The target was an acyl-CoA thioesterase from Mesangiospermae.

Target sequence: MEHKSSSSGKPKAAELDAPLHTIGFEFEDLSAQKVSGNLHLTQKCCQPFKVLHGGVSAMISESLASIGAHIACGYKRVAGIQLSINHLKAAVIGDFIHAEATPLIVGKSIQVWDVRLWKIDPSNSQNRTLIATSRVTLKSNMPVPDNAKDAGDKLKKHAKL

Starting minibinder sequence: DDADDDLKDDLEQLQKYQGEFDRESLAFQHGIDDPGRFTPTFSIEDEGDSFVARIDTYLDGAATPLYTNILRVPKSDDDDLQ

The predicted pose of the binder on its target:
């Protein structure tokens, strides 16, 4: 008999990444091959002129890549060491953003992830406009501190192999 | 040692992907349609405690780089990394 250990599964961001949860990000794919999710833009994601804050795009990029790298290295510790990002087009309050992180290098010590953000039509996600491209480099396979040995437990529950 | 060699190998692969990204970024920033006008060069220096991976990108064969990308990576797995 399966036990229900969490609510509907919608609160995955709250369990996985507090900053992404705060801005309303909702995870979709969680695997070593792809980490993705969606964001409905509200005022807290935007600059005063109702345009998506470039720092939010960068935070999404760093967070998705870090989660993917964590899964890919067997839930050992990872640390971001470089983020490069191009802000190609603006997005505004009310827009729907889709983000995808995919690996380029899963090395013994270094991982490189490609992260892309699109503005999408929520009724047809194939209708999309690229708004940002990024590259995230992480140090991986680092020892997990004693006080964080359970840090990967929640991610393990939701991630696909 | 073997761990240092593995890190260096990873950094060499990183530089190829990052060099491609840097060219595309510079082409976008400068309104240039052909990323092929940008030429990256790659080097890795061993500073003892760290490797320093450097990418210098040149426009049209200029004598000085338009852009330099430097990544310093400690050899140790220190808890002080971000």
């Amino acid at each position: 008999m399966e036990h229900k250990s969490s609510s509907s599964g919608k609160p995955k961001a709250a369990e996985l990444d507090a900053p992404l949860h705060t801005i309303g990000f909702e995870f979709e794919d969680l695997s070593a091959q792809k980490v993705s999710g969606n964001l409905h833009l509200t005022q807290k994601c935007c600059q005063p002129f109702k345009v998506l804050h470039g720092g939010v795009s960068a935070m999404i990029s760093e967070s998705l890549a870090s989660i993917g790298a964590h899964i890919a290295c067997g839930y050992k510790r990872v640390a971001g060491i470089q983020l490069s990002i191009n802000h190609l087009k603006a997005a505004v309050i009310g827009d729907f953003i889709h983000a995808e992180a995919t690996p380029l290098i899963v090395g013994k010590s270094i991982q490189v992830w490609d992260v892309r953000l699109w503005k999408i039509d929520p009724s047809n996600s194939q209708n999309r406009t690229l708004i940002a491209t990024s590259r995230v480099t992480l140090k991986s396979n680092m020892p997990v501190p004693d006080n964080a040995k359970d840090a990967g437990d929640k991610l393990k529950k939701h991630a696909k192999l | 040692d073997d761990a240092d060699d593995d890190l260096k190998d990873d950094l060499e692969q990183l530089q190829k992907y990052q060099g491609e990204f840097d060219r595309e970024s510079l082409a976008f920033q400068h309104g240039i349609d052909d990323p092929g006008r940008f030429t990256p060069t790659f080097s890795i220096e061993d500073e003892g405690d760290s490797f320093v991976a450097r990418i210098d990108t040149y426009l049209d064969g200029a004598a000085t780089p338009l852009y330099t990308n430097i990544l310093r990576v400690p050899k140790s797995d220190d808890d002080d990394l971000q």

All structures and binding outcomes described here were predicted by computation, and none was measured in an assay.

The first trial applied D10T/D79N to the starting binder, the initial working design. D10, in the first helix, lay against target G107 and I110 and hydrogen-bonded to the backbone of K108, S109 and I110. The backbone of binder loop residue D79 bonded to target R77. Upon mutation, the complex was predicted to form about as readily, and the working design was unchanged. T10 kept only the I110 contact, while N79 hydrogen-bonded to R77. The aspartate's bonds to the target loop therefore appeared dispensable, at least in this pairing.

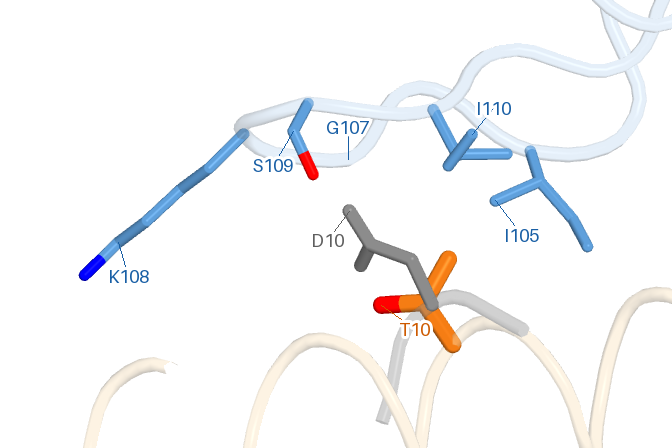
D10T beside target G107 to I110, with the old side chain gray, the new one orange and target residues blue. The close-ups each come from a single predicted structure, whose polar contacts are dashed; only those that persist from model to model count as bonds in the text.

The second trial made F28Y/S50A. Helical F28 rested on target L88, whereas S50, in the second strand, had no steady target contact. Set against the working design, the variant was superior in predicted binding, and both mutations were carried forward. Y28 still rested on L88 and added hydrogen bonds to the backbone of target H87 and L88, while the binder's third strand gained contacts with target I81, Q82 and T137. Since A50 made no contact, the new hydroxyl was the likelier cause, although it was not tested alone.

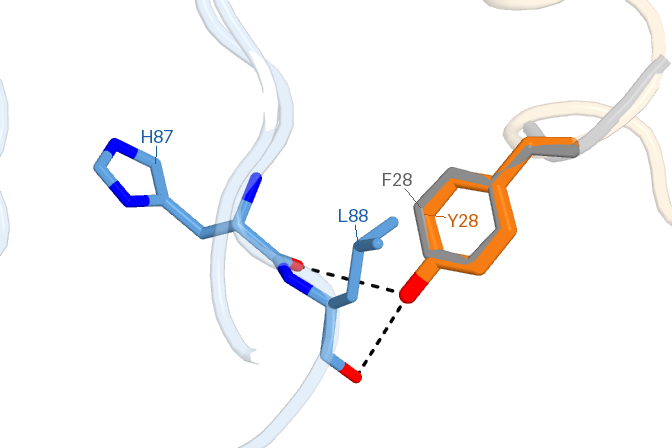
F28Y beside target H87 and L88.

The third trial, L11Y/Q18F, changed two helix residues. L11 had touched target I110, and Q18 had hydrogen-bonded to target S84 while leaning on R135. The variant was expected to bind far less avidly than the working design. It could not be placed on the target with confidence, so crowding by the two rings and loss of the S84 bond remained only possible explanations.

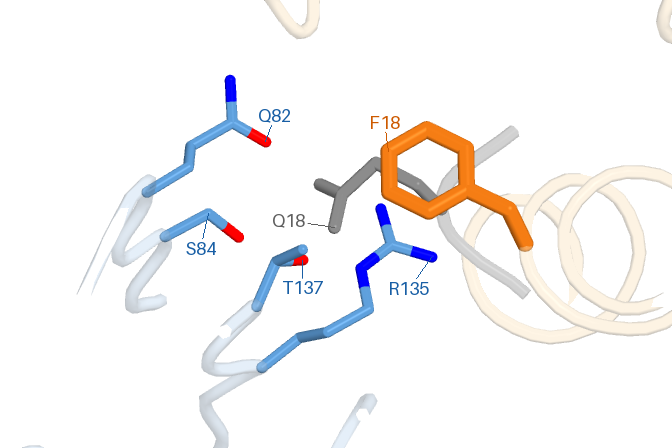
Q18F with target Q82, S84, R135 and T137.

In the fourth trial, D6Q/D10Y replaced both aspartates facing the target's G107 to I110 segment, where D6 formed a salt bridge with K108. The modelled interface was far worse than that of the working design, and no reliable pose emerged. Because threonine had been tolerated at position 10, tyrosine's bulk or the removal of both charges seemed a better explanation than the loss of D10's hydrogen bonds alone.

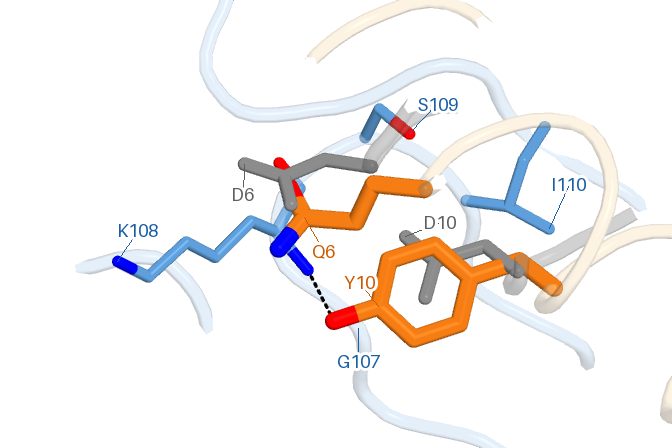
D6Q/D10Y with target G107, K108, S109 and I110.

The fifth trial made R72I/L81K. Binder R72, in the third strand, grazed target I81, and binder L81, in the terminal loop, lay on target A79. With these mutations, the complex was predicted to form less readily. I72 remained marginal, K81 found no steady partner, and nearby binder S76 and D77 lost their bonds to target K139. Replacing a hydrophobic contact with a charge may have loosened the loop.

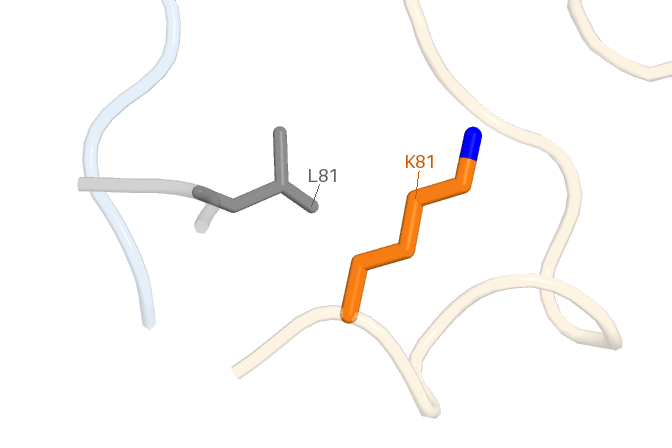
L81K, with the old binder laid onto the new pose and no target residue close enough to draw.

The sixth trial made F21Q/D79Q. Helical F21 sat on a patch of target strands comprising S84, T133, S134 and R135, while D79 held target R77 through a backbone hydrogen bond and a salt bridge. Compared with the working design, the variant was far inferior in computed binding. No dependable arrangement was found. An amide had been tolerated at position 79, so suspicion fell mainly on the loss of the broad phenyl ring.

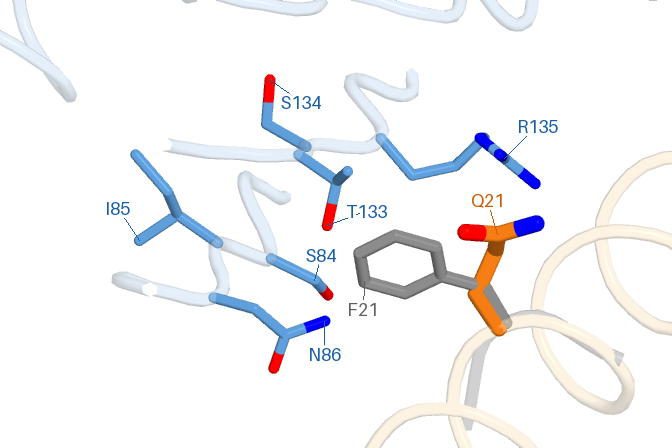
F21Q, laid onto the earlier design's pose, with target S84 to N86 and T133 to R135.

The seventh trial, F21N/V73Q, replaced the same ring together with a third-strand valine that touched target I81 and K139. This variant was expected to bind far less avidly than the working design, and its position on the target was uncertain. Two nonpolar contacts had been exchanged for amides, which are costly to bury without partners, and either could have been responsible.

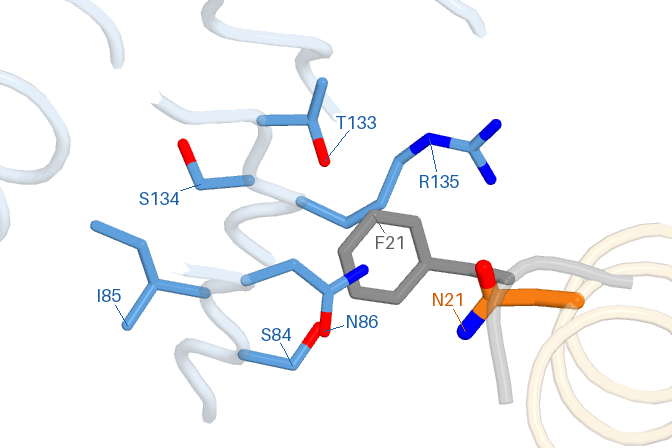
F21N with target S84 to N86 and T133 to R135.

The eighth trial made F21W alone, enlarging the ring over target S84 and T133 to R135. The predicted interface was worse than that of the working design. W21 preserved this packing and added a hydrogen bond to S84, but binder Q18 lost its own bond to that serine, and binder Y28 and I70 lost bonds to target L88 and Q82, respectively. The indole apparently fitted only at the expense of other contacts.

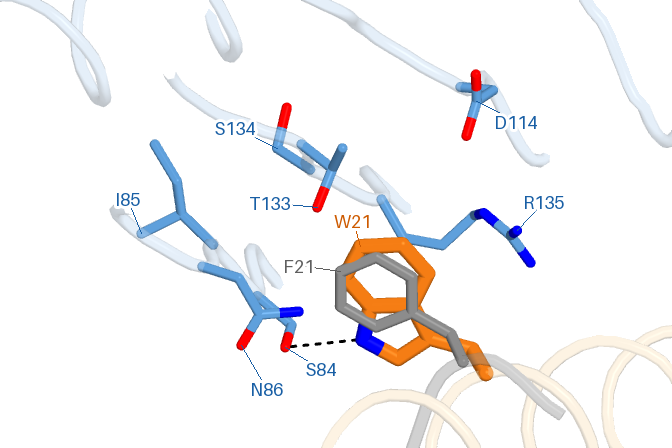
F21W with target S84 to N86, D114 and T133 to R135.

The ninth trial made D1S/D9S, at the binder's amino terminus and in its first helix. Neither aspartate had a steady target contact. Upon mutation, the complex was predicted to form more readily, and both serines joined the working design. They did not engage the target either, and the salt bridge from binder D6 to target K108 disappeared. The contacts did not explain the gain.

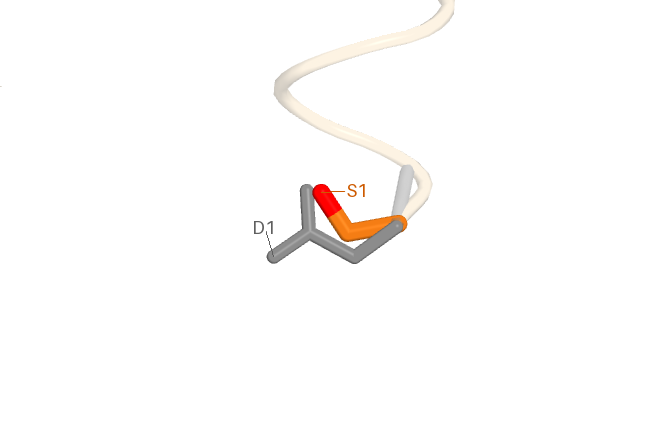
D1S, with no target residue near enough to draw.

The tenth trial, F21H/Q82V, altered the ring on the target's strands and the binder's terminal glutamine, which lay against target A79. Beside the working design, the variant was far inferior in predicted binding. H21 hydrogen-bonded to target S84 but retained packing only with R135, and V82 merely brushed target A79 and G80. As with tryptophan, binder Q18 lost its S84 bond. A smaller, more polar ring probably covered the patch poorly, though V82 may have contributed.

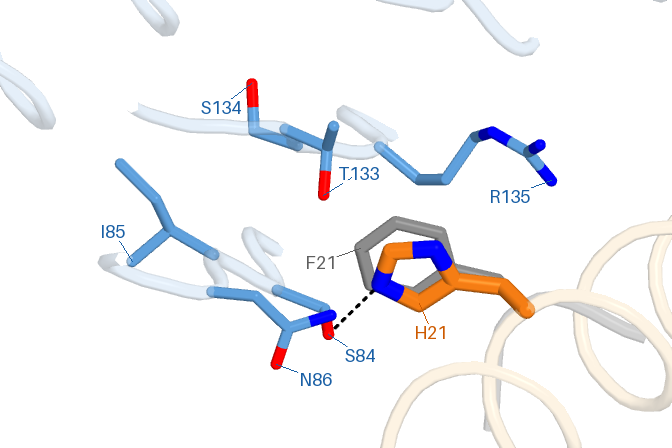
F21H with target S84 to N86 and T133 to R135.

The eleventh trial made Q13L/L81D. Helical Q13 rested on target I105, and binder L81 by now only skimmed target A79. The variant was predicted to bind far less avidly than the working design. L13 maintained the I105 contact, but D81 had none, and hydrogen bonds from binder I70 and S76 to target Q82 and K139 were lost. Together with the earlier lysine variant, this suggested that position 81 tolerated neither charge, although neither was tested alone.

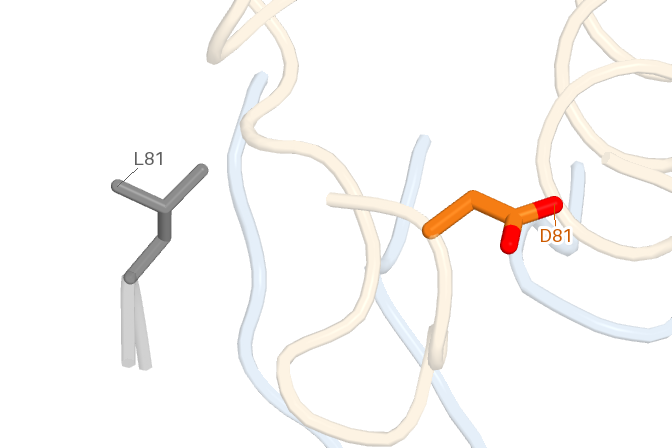
L81D, with the old binder laid onto the new pose and no target residue within drawing range.

The twelfth trial made Y17D/R72P. Helical Y17 lay across target L104 and I105 and made a backbone hydrogen bond to R135, while R72 scarcely reached target I81. The computed interface was far worse than that of the working design. D17 formed a salt bridge with R135 but abandoned the hydrophobic pair. P72 made no steady contact, and its binder neighbours I70, L71 and V73 each lost one. Both lost aromatic packing and distortion of the strand by proline were plausible causes.

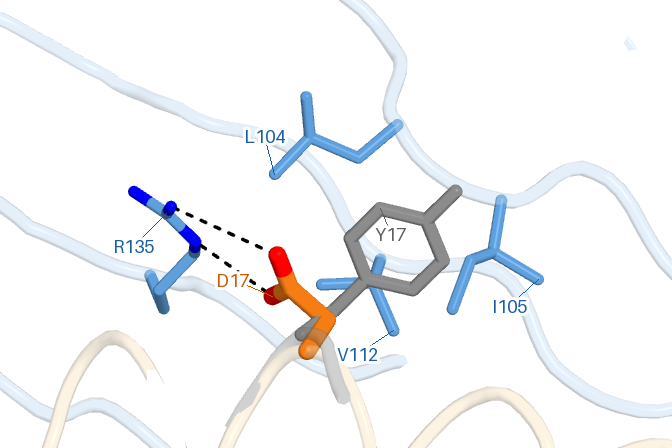
Y17D with target L104, I105, V112 and R135.

The thirteenth trial made Q18V/D77V. Q18 hydrogen-bonded to target S84, and loop residue D77 paired with target K139 while touching M142 and P143. With the two valines, the complex was predicted to form far less readily. V18 had no steady contact, V77 only leaned on K139, and binder Y17 lost its hold on target I105 and R135. Short nonpolar side chains could replace neither polar interaction, and the helix seemed to have shifted.

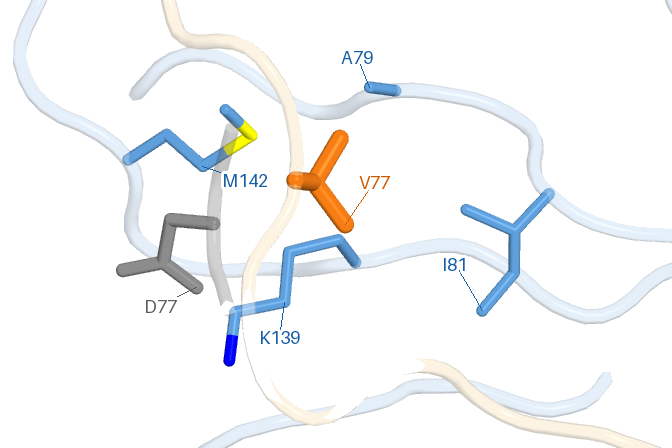
D77V, with the old binder laid onto the new pose, beside target A79, I81, K139 and M142.

The fourteenth trial, D77T, changed only the aspartate that met target K139, M142 and P143. Against the working design, the variant's modelled binding was inferior. T77 touched P143 alone. This single mutation suggested that a carboxylate opposite the lysine was valuable and that a neutral hydroxyl could not stand in for it.

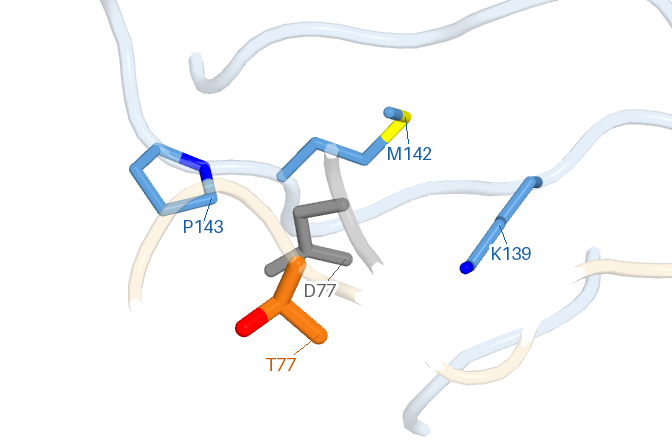
D77T beside target K139, M142 and P143.

The fifteenth trial made D10F/Q82H. D10 bonded to the target backbone from K108 to I110, and binder Q82 touched target A79. The variant was expected to bind far less avidly than the working design, and it had no trustworthy pose. The resemblance to the tyrosine variant suggested too little room for a ring at position 10, although the histidine could not be excluded as a cause.

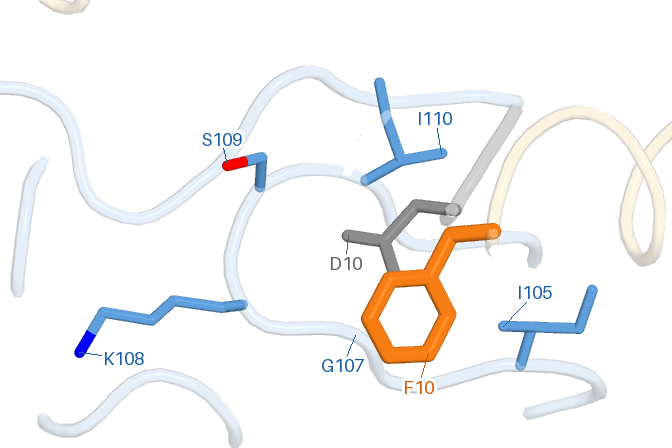
D10F with target I105 and G107 to I110.

The sixteenth trial, Q18M/D80R, replaced the glutamine bonded to target S84 and a loop aspartate with no steady target contact. The predicted interface was far worse than that of the working design. M18 only grazed target Q82 and T137, and R80 remained unengaged. Methionine approximates glutamine in length but lacks its amide, which again pointed to the S84 bond, though the charge reversal at position 80 might also have mattered.

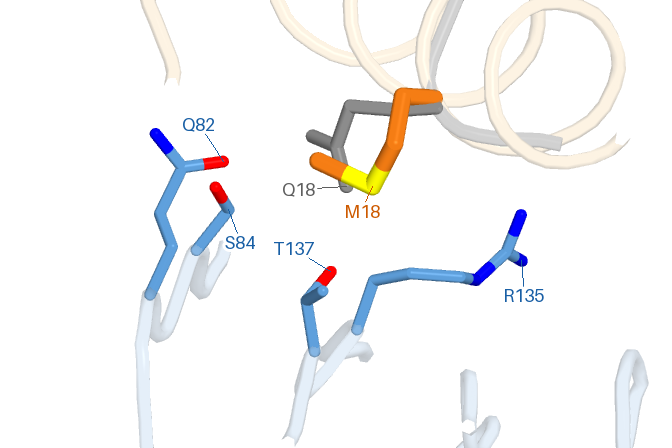
Q18M with target Q82, S84, R135 and T137.

The seventeenth trial made L14Q, at a helix position where leucine lightly touched target V112 and T137. Upon this mutation, the complex was predicted to form more readily, and the variant became the working design. Q14 settled against target I110, V112 and T137 and hydrogen-bonded to T137. Binder F21 extended its packing to target I85 and N86, although binder I70 and L71 each gave up a contact. Glutamine probably suited this mixed surface by offering methylenes to the aliphatic residues and an amide to the threonine.

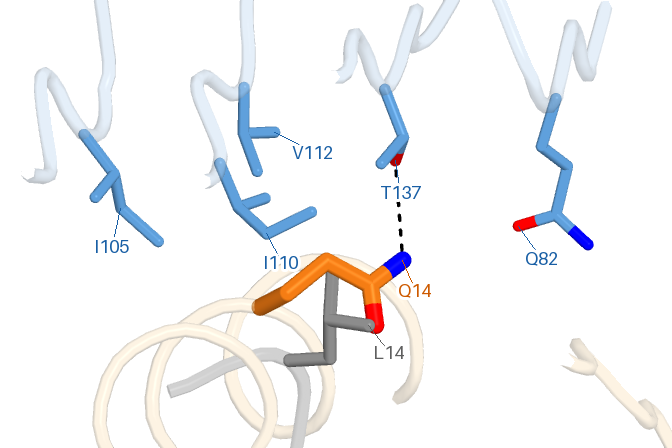
L14Q with target I110, V112 and T137.

The best design overall thus carried D1S/D9S/L14Q/F28Y/S50A. Its predicted binding was far better than that of the starting binder, and its interface was modelled with confidence.

Final sequence: SDADDDLKSDLEQQQKYQGEFDRESLAYQHGIDDPGRFTPTFSIEDEGDAFVARIDTYLDGAATPLYTNILRVPKSDDDDLQ

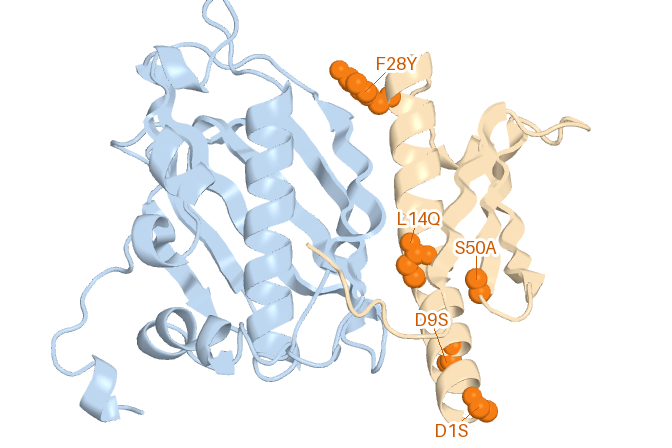
The whole final complex, with the target pale blue, the binder pale orange and side chains differing from the start as orange spheres.

The predictions favored a binder whose helix combined close packing with well-placed hydrogen bonds. Phenylalanine was preferred at position 21, over target S84 and T133 to R135, with tyrosine at 17 against target L104 and I105 and another at 28 reaching the backbone of target H87 and L88. Glutamines at 14 and 18 matched the hydroxyl-bearing target residues T137 and S84. Near target I110, the binder retained leucines at 7 and 11 and accepted a compact aspartate or threonine at 10. Beyond the helix, the favored design placed nonpolar L71 and V73 on target I81, an acid at 77 opposite target K139, and leucine at 81 by target A79.

The predictions argued against a larger or more polar residue at 21 and against neutralizing 77. On the weaker evidence of paired mutations, they also disfavored rings at 10 and 11, aspartate at 17, loss of the amide at 18, proline or a polar replacement for V73 in the third strand, and charge at 81. A new hydrogen bond or salt bridge was no guarantee of better predicted binding, and those in the favored variants came with the residue's own packing preserved or extended.